# Side-chain changes in a minibinder against chitooligosaccharide deacetylase

The target was a chitooligosaccharide deacetylase from Alphaproteobacteria. Its binding site ran along a C-terminal helix rich in alanine, leucine and arginine, and took in a neighbouring helix and nearby loops.

Target sequence: MKRRILTFHGVGEPERLLDPGEADYWIGLDRFCDILDRVCHHVDRDKVLITFDDGNLSDLRLAAPELCRRGLDAEFFVLTGRLGKTGSLDPDDVRWLLKMGMGVGSHGIDHRDWSGLSDGELEWELGQSKRLLEEICGHHLHSASIPFGRYNRATLAKLRACGYETVYSSDGGDATTGRFLQARTSIRGGMTDAMIDHILDGHLPAMRRLRRAARMTLSAWS

Starting binder, 87 residues: NKFLQRKYLRRFNAARDKFLAALAPRADEVTPNMAESAEFFLEVVEEFIIDIANDPSLTDAEIDADLEEVMVITQATFDEIMIRLNQ

This is the structural model for those sequences.
């Protein structure tokens, strides 16, 4: 089955200093709700999945309540190195997301580019974040999302060796149920209604579908 | 256009078979992730040949031009995979 996977990062006003370029991925609450309403009214709404990266406090305070109001859920990919810091979720917040019916996965520890890490650094980012989040959640974690969407052969091999069953990238376009690597489209604050509708339709322009498939394949062989 | 579809599927199948034959003696170097990604790529190419060949908005000349570009990208991808495998 083909599906469309959205990635959100932050909603409303940030409560921490943002990294360079990060502000482009924060969206106002009204716009977030408008996009959720578009998902709810979309003919293919059952094929749309919603994910969040970074573990921002807005995940609990704003996003999860608005998802619940609409009968939607999402998976939240948390950076364990930010837990308890100002503007980020703490362990109790993560447990509360679970109680609200949301999923939790790993975004690593410190938002590092996994494709550039040594084997030991990668083992630490992937293994330690999984172990800590499993301790917090009280159950096995099955999924991770890739910081910056940058991966190679070693990245994917280590993710599988660490026991992850599903890994989310940022390659855009649709994703196929049951595959290890699942492409997502990151939502930016400046996106138009037309751009959102194209994402929900699961369409990429003409030859971009083929070039995306080639890029994802070559990354997995890098 | 069924003639163009058959033409380009035959060319794709020949290129795919040659690629898989080159890969076969290297099977112990291919991880599950690498295999899954290659299968994904092959499926996308086949789907795209069929979709382009049957697009009612395209002329036969446009179909032929687009399918030639598909074949170029496909072969370049196979070639790059083999380069990366050979280091």
């Amino acid at each position: 089955m083909k599906r469309r996977i959205l990635t959100f990062h932050g909603v409303g006003e940030p409560e921490r200093l943002l990294d360079p370029g990060e502000a482009d991925y924060w969206i106002g609450l009204d716009r977030f709700c408008d996009i959720l309403d578009r998902v709810c009214h979309h003919v293919d709404r059952d094929k749309v999945l919603i994910t969040f990266d970074d573990g921002n406090l807005s995940d609990l305070r704003l996003a999860a309540p608005e998802l619940c109001r609409r009968g939607l859920d999402a998976e939240f990919f948390v950076l364990t190195g930010r837990l308890g810091k100002t503007g980020s979720l703490d362990p109790d917040d993560v447990r509360w997301l679970l109680k609200m019916g949301m999923g939790v996965g790993s975004h690593g520890i410190d938002h590092r580019d996994w494709s550039g890490l040594s084997d030991g650094e990668l083992e630490w980012e992937l293994g330690q974040s999984k172990r800590l989040l499993e301790e917090i959640c009280g159950h096995h974690l099955h999924s991770a999302s890739i910081p910056f969407g940058r991966y190679n052969r070693a990245t994917l091999a280590k993710l599988r060796a660490c026991g992850y069953e599903t890994v989310y990238s940022s390659d855009g376009g649709d994703a196929t149920t049951g595959r290890f690597l699942q492409a997502r489209t990151s939502i930016r604050g400046g996106m138009t209604d037309a751009m959102i509708d194209h994402i929900l339709d699961g369409h990429l322009p003409a030859m971009r579908r083929l070039r995306r498939a080639a890029r994802m394949t070559l990354s997995a062989w890098s | 256009n069924k003639f163009l579809q058959r033409k380009y599927l035959r060319r794709f199948n020949a290129a795919r078979d040659k690629f898989l034959a080159a890969l076969a003696p290297r099977a112990d170097e291919v991880t599950p992730n690498m295999a899954e990604s290659a299968e994904f790529f092959l499926e996308v190419v086949e789907e795209f040949i069929i979709d382009i060949a049957n697009d009612p908005s395209l002329t036969d000349a446009e179909i032929d031009a687009d399918l030639e570009e598909v074949m170029v990208i496909t072969q370049a991808t196979f070639d790059e995979i083999m380069i990366r495998l050979n280091q």

All structures and outcomes here were computed, and none was measured in a lab.

In the starting model, the binder's second and third helices lay along the target from Ala206 to Trp221, with the target's Lys2, Arg160, Arg179, Arg209 and Arg211 supplying polar partners. Each step made one change to the best design so far, called the incumbent, and was judged against it.

## 1. Ile81→Met

With Ile81→Met, the design was predicted to bind far better. On the binder's third helix, isoleucine had touched only the target's Trp221, whereas methionine reached Thr217 as well. Binder Val30 lost its contact with that tryptophan. A longer, unbranched side chain probably fitted this spot more easily, and the variant became the incumbent.

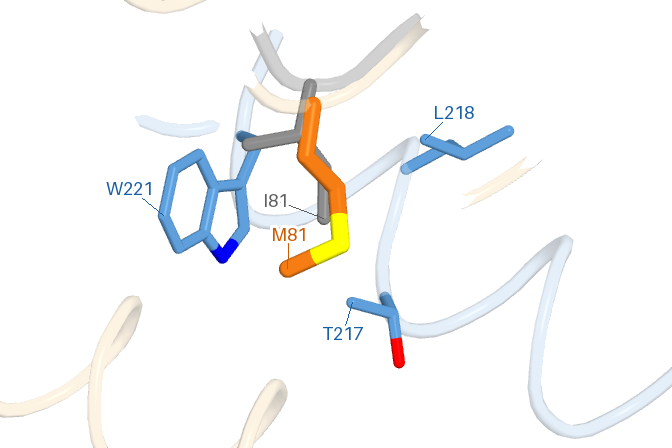
Ile81→Met beside target Thr217, Leu218 and Trp221, with the old side chain gray, the new one orange and target residues blue. Each close-up shows one of several predicted models, with close polar atoms joined by dashes; the discussion ignores those that don't recur across predictions.

## 2. Glu36→Phe

Glu36→Phe made predicted binding far worse and was dropped. From the second helix, the glutamate had rested against target Arg179 and Phe180 and hydrogen-bonded to the latter's backbone. Phenylalanine found no lasting contact, and binder Asn33 also lost its hold on target Leu156 and Arg160. A ring unable to accept that hydrogen bond seems to have unsettled the whole polar cluster.

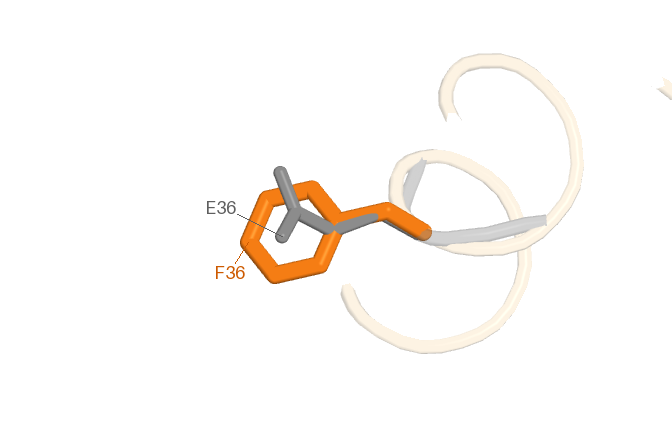
Glu36→Phe, with the old binder laid onto the new pose and no target residue near enough to draw.

## 3. Met81→Leu

Predicted binding was about the same after Met81→Leu. Leucine kept the contacts with target Thr217 and Trp221 and added Leu218, which suggests that the position needed a suitably shaped aliphatic group more than it needed sulfur. Methionine stayed.

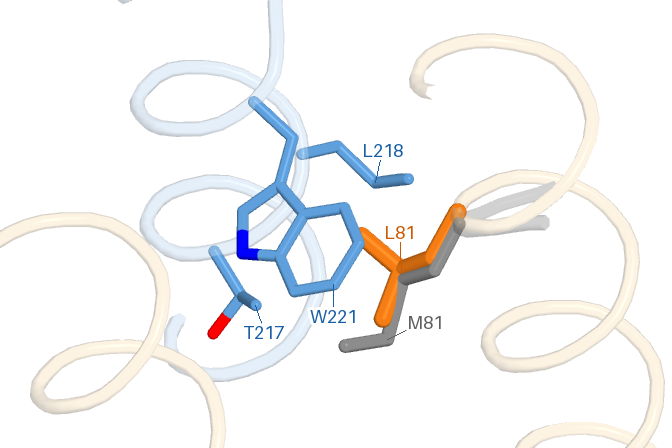
Met81→Leu with target Thr217, Leu218 and Trp221.

## 4. Glu43→Tyr

The Glu43→Tyr variant was predicted to bind far worse. The second helix lost its salt bridge to target Arg179, and tyrosine made no stable contact in return. Binder Phe40 also slipped off target Met216, while binder Glu36 left target Phe180 and gained a salt bridge to Arg160. That new pair apparently could not replace the original, so Glu43 was retained.

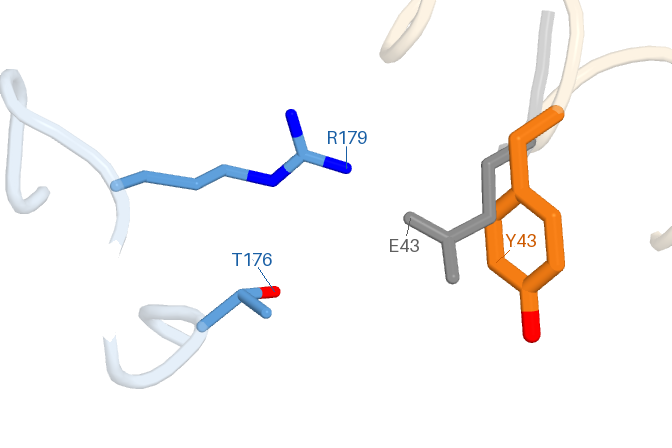
Glu43→Tyr near target Thr176 and Arg179.

## 5. Glu47→Trp

Glu47→Trp, one turn further along, gave far worse predicted binding and was set aside. A salt bridge with target Lys2 was exchanged for packing against Arg209. Binder Phe40 and Phe41 lost contact with target Met216 and Leu210, respectively. Both the missing charge and the added bulk may have contributed.

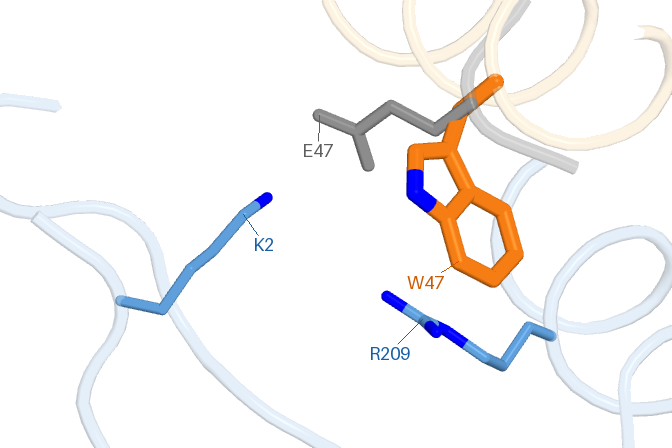
Glu47→Trp with target Lys2 and Arg209.

## 6. Ala38→Leu

Ala38→Leu left predicted binding essentially unchanged. This second-helix alanine had only grazed target Thr217 and Trp221, and leucine settled against the tryptophan. Several binder residues already surrounded that ring, so another may have had little to add. The incumbent stood.

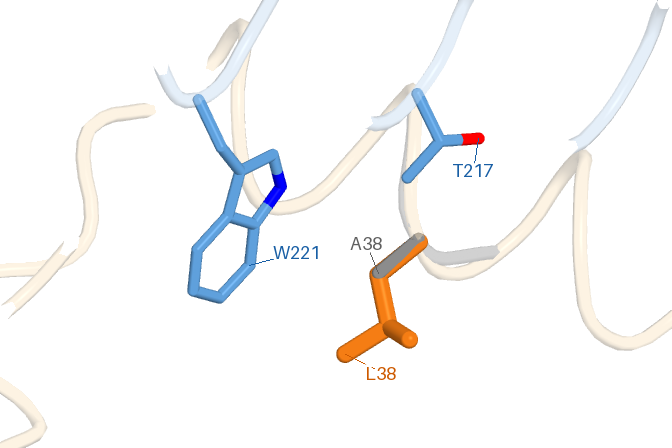
Ala38→Leu next to target Thr217 and Trp221.

## 7. Phe40→Met

Carrying Phe40→Met, the design was predicted to bind about as well as the incumbent. Methionine met the same target residues from the middle of the second helix: Arg179, Ala213 and Met216. Hydrophobic coverage therefore seemed to matter more than an aromatic ring. Phenylalanine remained.

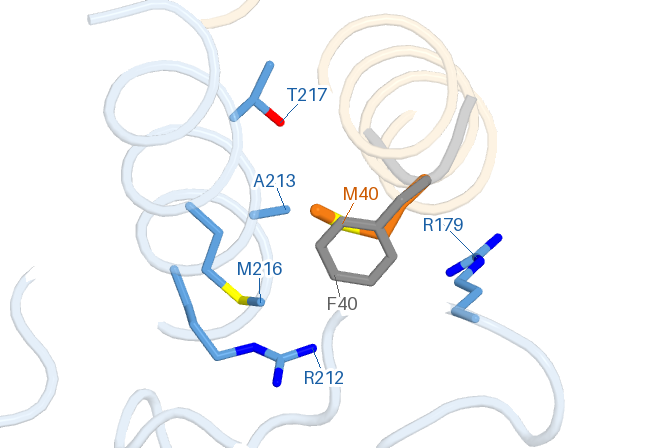
Phe40→Met among target Arg179, Arg212, Ala213, Met216 and Thr217.

## 8. Met81→Phe

Met81→Phe was predicted to bind far worse and went no further. The ring touched target Thr217, Leu218 and Trp221, just as leucine had. However, binder Phe41 lost target Thr217, binder Thr77 lost target Leu218, and binder Asn33 shifted its packing from target Phe180 to Arg160. The rigid ring probably made room for itself at its neighbours' expense.

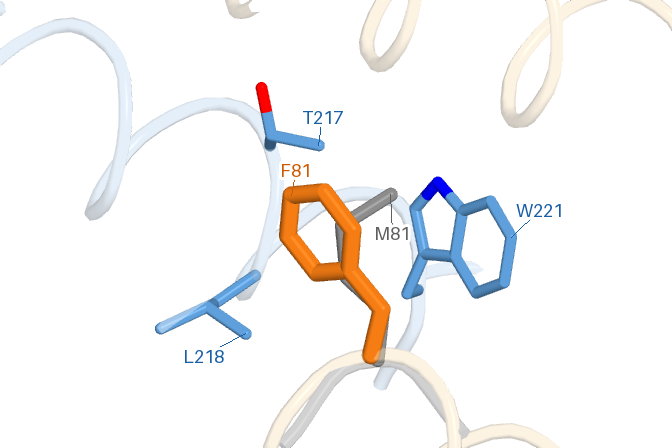
Met81→Phe against target Thr217, Leu218 and Trp221.

## 9. Glu39→Asp

Glu39→Asp made no appreciable difference to predicted binding. The second-helix glutamate had merely brushed target Arg179, and the shorter aspartate had no persistent partner. The position looked peripheral, although this change kept the charge and so did not test its value. It was not adopted.

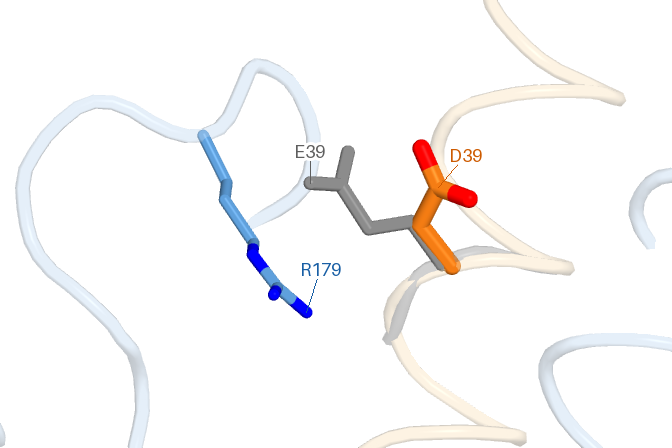
Glu39→Asp near target Arg179.

## 10. Asn33→Leu

Predicted binding became worse with Asn33→Leu. Near the start of the second helix, asparagine had hydrogen-bonded to target Arg160 and the backbone of Leu156. Leucine lay against both residues and kept the contact with target Phe180, but its side chain could form neither bond. Those bonds were the likely advantage of asparagine, which stayed.

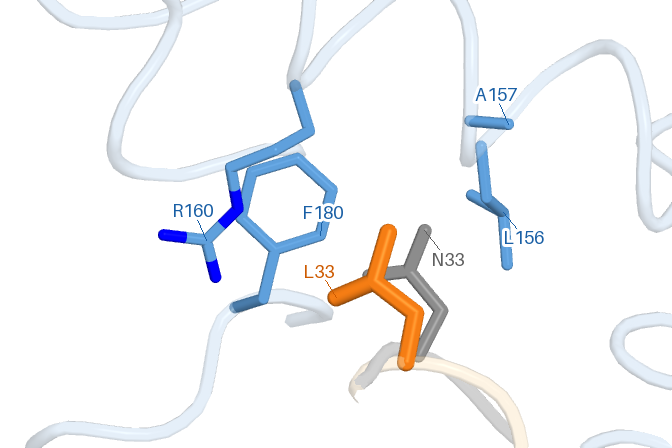
Asn33→Leu with target Leu156, Ala157, Arg160 and Phe180.

## 11. Met81→Arg

The design with Met81→Arg was predicted to bind worse. Arginine still reached target Thr217 and Trp221, so lost packing at this position did not explain the result. A plausible cost was placing a positive charge in a largely nonpolar spot, on a site already rich in arginine. The incumbent kept methionine.

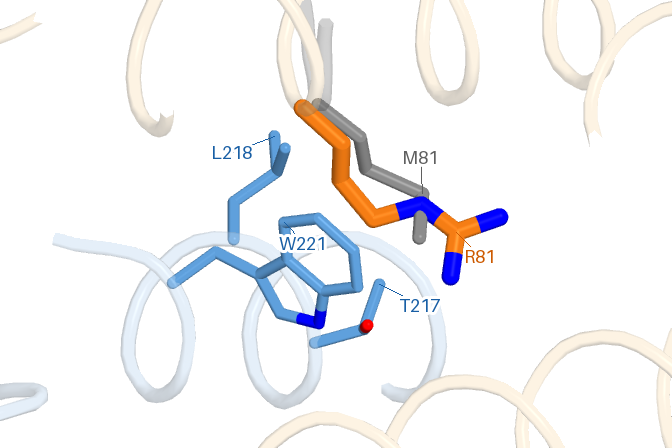
Met81→Arg beside target Thr217, Leu218 and Trp221.

## 12. Thr77→Leu

Thr77→Leu came out level with the incumbent in predicted binding. On the third helix, leucine kept threonine's contacts with target Ala214 and Leu218 and added Thr217. Meanwhile, binder Phe41 lost that same target threonine, and binder Glu47 lost its salt bridge to target Lys2. Gains and losses may have cancelled, and the change was left out.

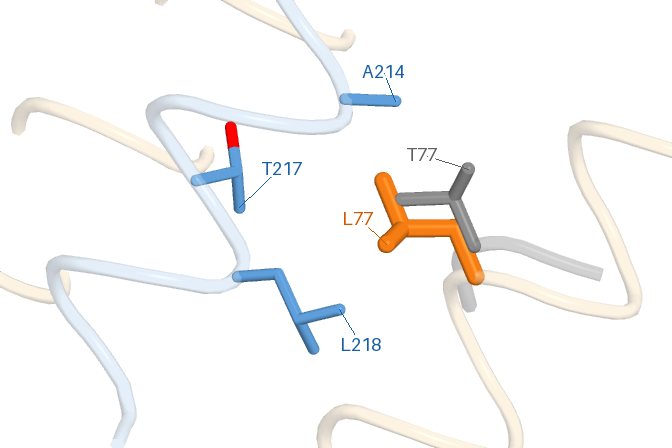
Thr77→Leu with target Ala214, Thr217 and Leu218.

## 13. Val44→Thr

The Val44→Thr variant was predicted to bind better. Valine, on the second helix, had touched target Leu210 and Ala213, while threonine touched Arg209 and Ala213. The two side chains are similar in shape, and a hydroxyl may have suited the arginine's surroundings better than a methyl, though no hydrogen bond to the target appeared. Thr44 joined Met81 in the incumbent.

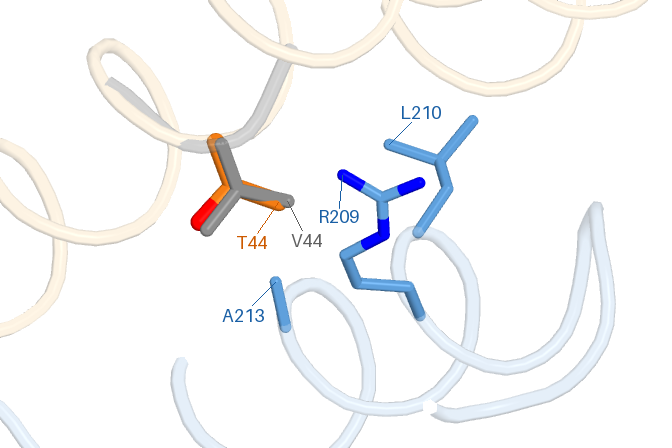
Val44→Thr facing target Arg209, Leu210 and Ala213.

## 14. Met81→Tyr

Met81→Tyr led to far worse predicted binding and was discarded. Like phenylalanine, tyrosine added target Leu218 to Thr217 and Trp221, and binder Asn33, Phe41 and Thr77 lost the same contacts as in step 8. The repeated pattern strengthened the inference that an aromatic ring crowded this position.

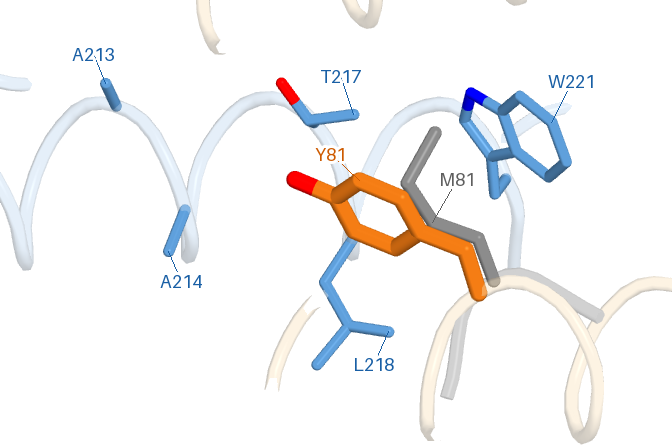
Met81→Tyr with target Ala213, Ala214, Thr217, Leu218 and Trp221.

## 15. Phe48→Thr

After Phe48→Thr, the design was predicted to bind better. Late in the second helix, phenylalanine had covered target Ala206, Met207 and Leu210, of which threonine kept only Ala206. But binder Val45 now reached target Leu210, and binder Ile52 reached target Ala206. Removing the ring perhaps let this end of the helix sit closer. The change was carried forward alongside Thr44 and Met81.

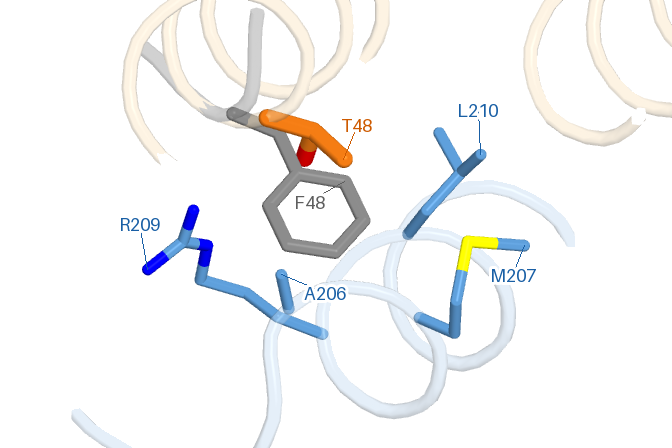
Phe48→Thr near target Ala206, Met207, Arg209 and Leu210.

## 16. Arg84→Lys

Arg84→Lys was predicted to bind about equally well. Near the end of the third helix, lysine preserved the packing with target Leu218, Trp221 and Ser222 and the hydrogen bonds to Arg153 and Ser222. Only the bond to the backbone of target Leu218 disappeared, apparently at little cost. Arginine was kept.

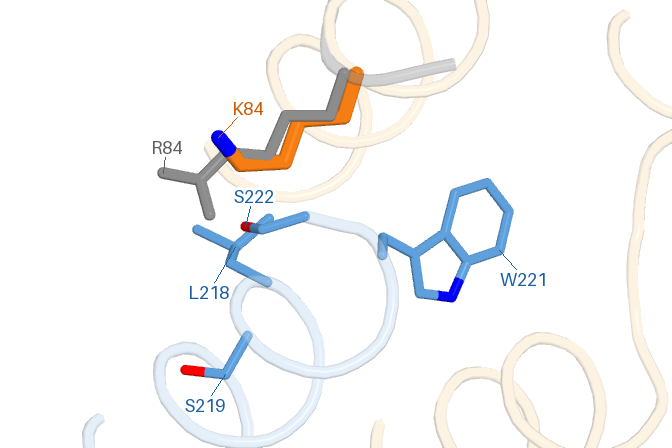
Arg84→Lys with target Leu218, Ser219, Trp221 and Ser222.

## 17. Glu80→Leu

Predicted binding held steady with Glu80→Leu. Either side chain leaned on target Leu218 from the third helix, and no other contacts changed. This glutamate had no salt bridge to the target, which may explain why its charge was dispensable. The incumbent was unchanged.

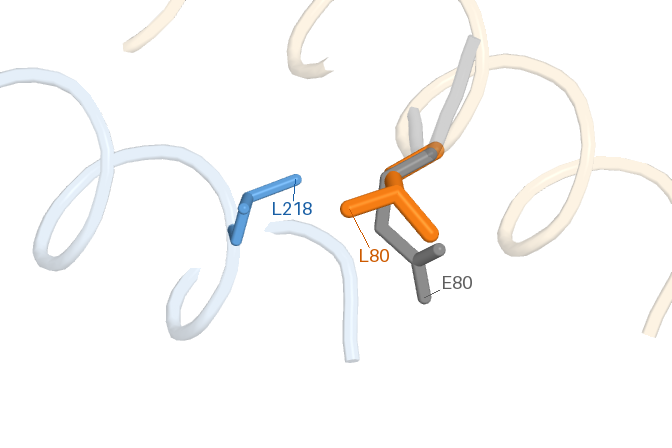
Glu80→Leu beside target Leu218.

## 18. Thr48→Ser

Thr48→Ser had little effect on predicted binding. Serine replaced threonine's packing against target Ala206 with a hydrogen bond to that residue's backbone. The tie fitted the idea that small size mattered here more than the exact contact, and threonine stayed.

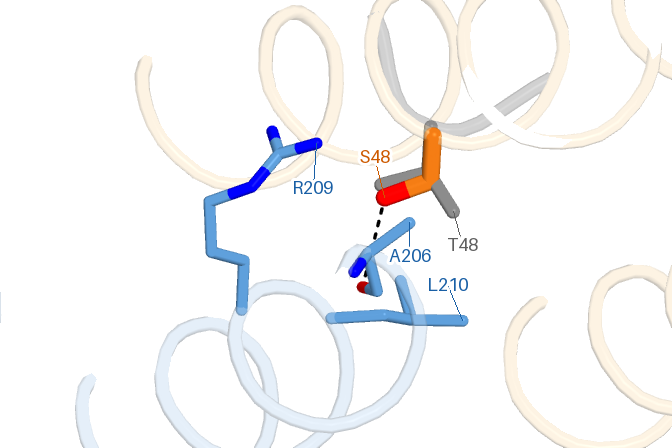
Thr48→Ser with target Ala206, Arg209 and Leu210.

## The best design and what the target wants

The best design was the incumbent from step 15, Val44→Thr + Phe48→Thr + Ile81→Met. It was predicted to bind far better than the start, and its interface was modelled with confidence.

Final sequence: NKFLQRKYLRRFNAARDKFLAALAPRADEVTPNMAESAEFFLETVEETIIDIANDPSLTDAEIDADLEEVMVITQATFDEMMIRLNQ

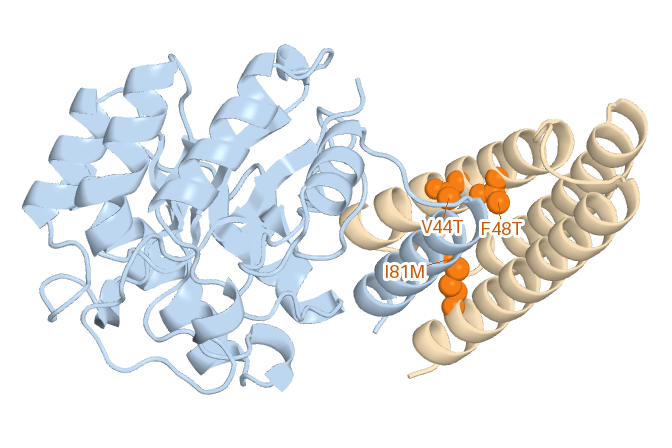
The whole final complex, with the target pale blue, the binder pale orange and the side chains that differ from the start as orange spheres.

The predictions favored methionine or leucine at binder position 81, against target Thr217 and Trp221. Along the second helix, they favored a sizeable hydrophobic residue at 40, threonine over valine at 44, and a small threonine or serine at 48. Binder Phe41, Val70 and Ile73 also covered the target helix in the models, but were never varied.

Around that core, the predictions favored specific polar partners: binder Asn33 for target Leu156 and Arg160, Glu36 for the target's Phe180 backbone, and Glu43 for target Arg179. Binder Glu47, facing target Lys2, was strongly preferred to tryptophan, though its salt bridge was lost in step 12 without a net penalty. Binder positions 38, 39, 77, 80 and 84 each tolerated the one alternative tried.

By these predictions, the things to avoid were isoleucine, arginine or an aromatic ring at 81, phenylalanine at 48, and large hydrophobic or aromatic replacements for the polar residues at 33, 36, 43 and 47.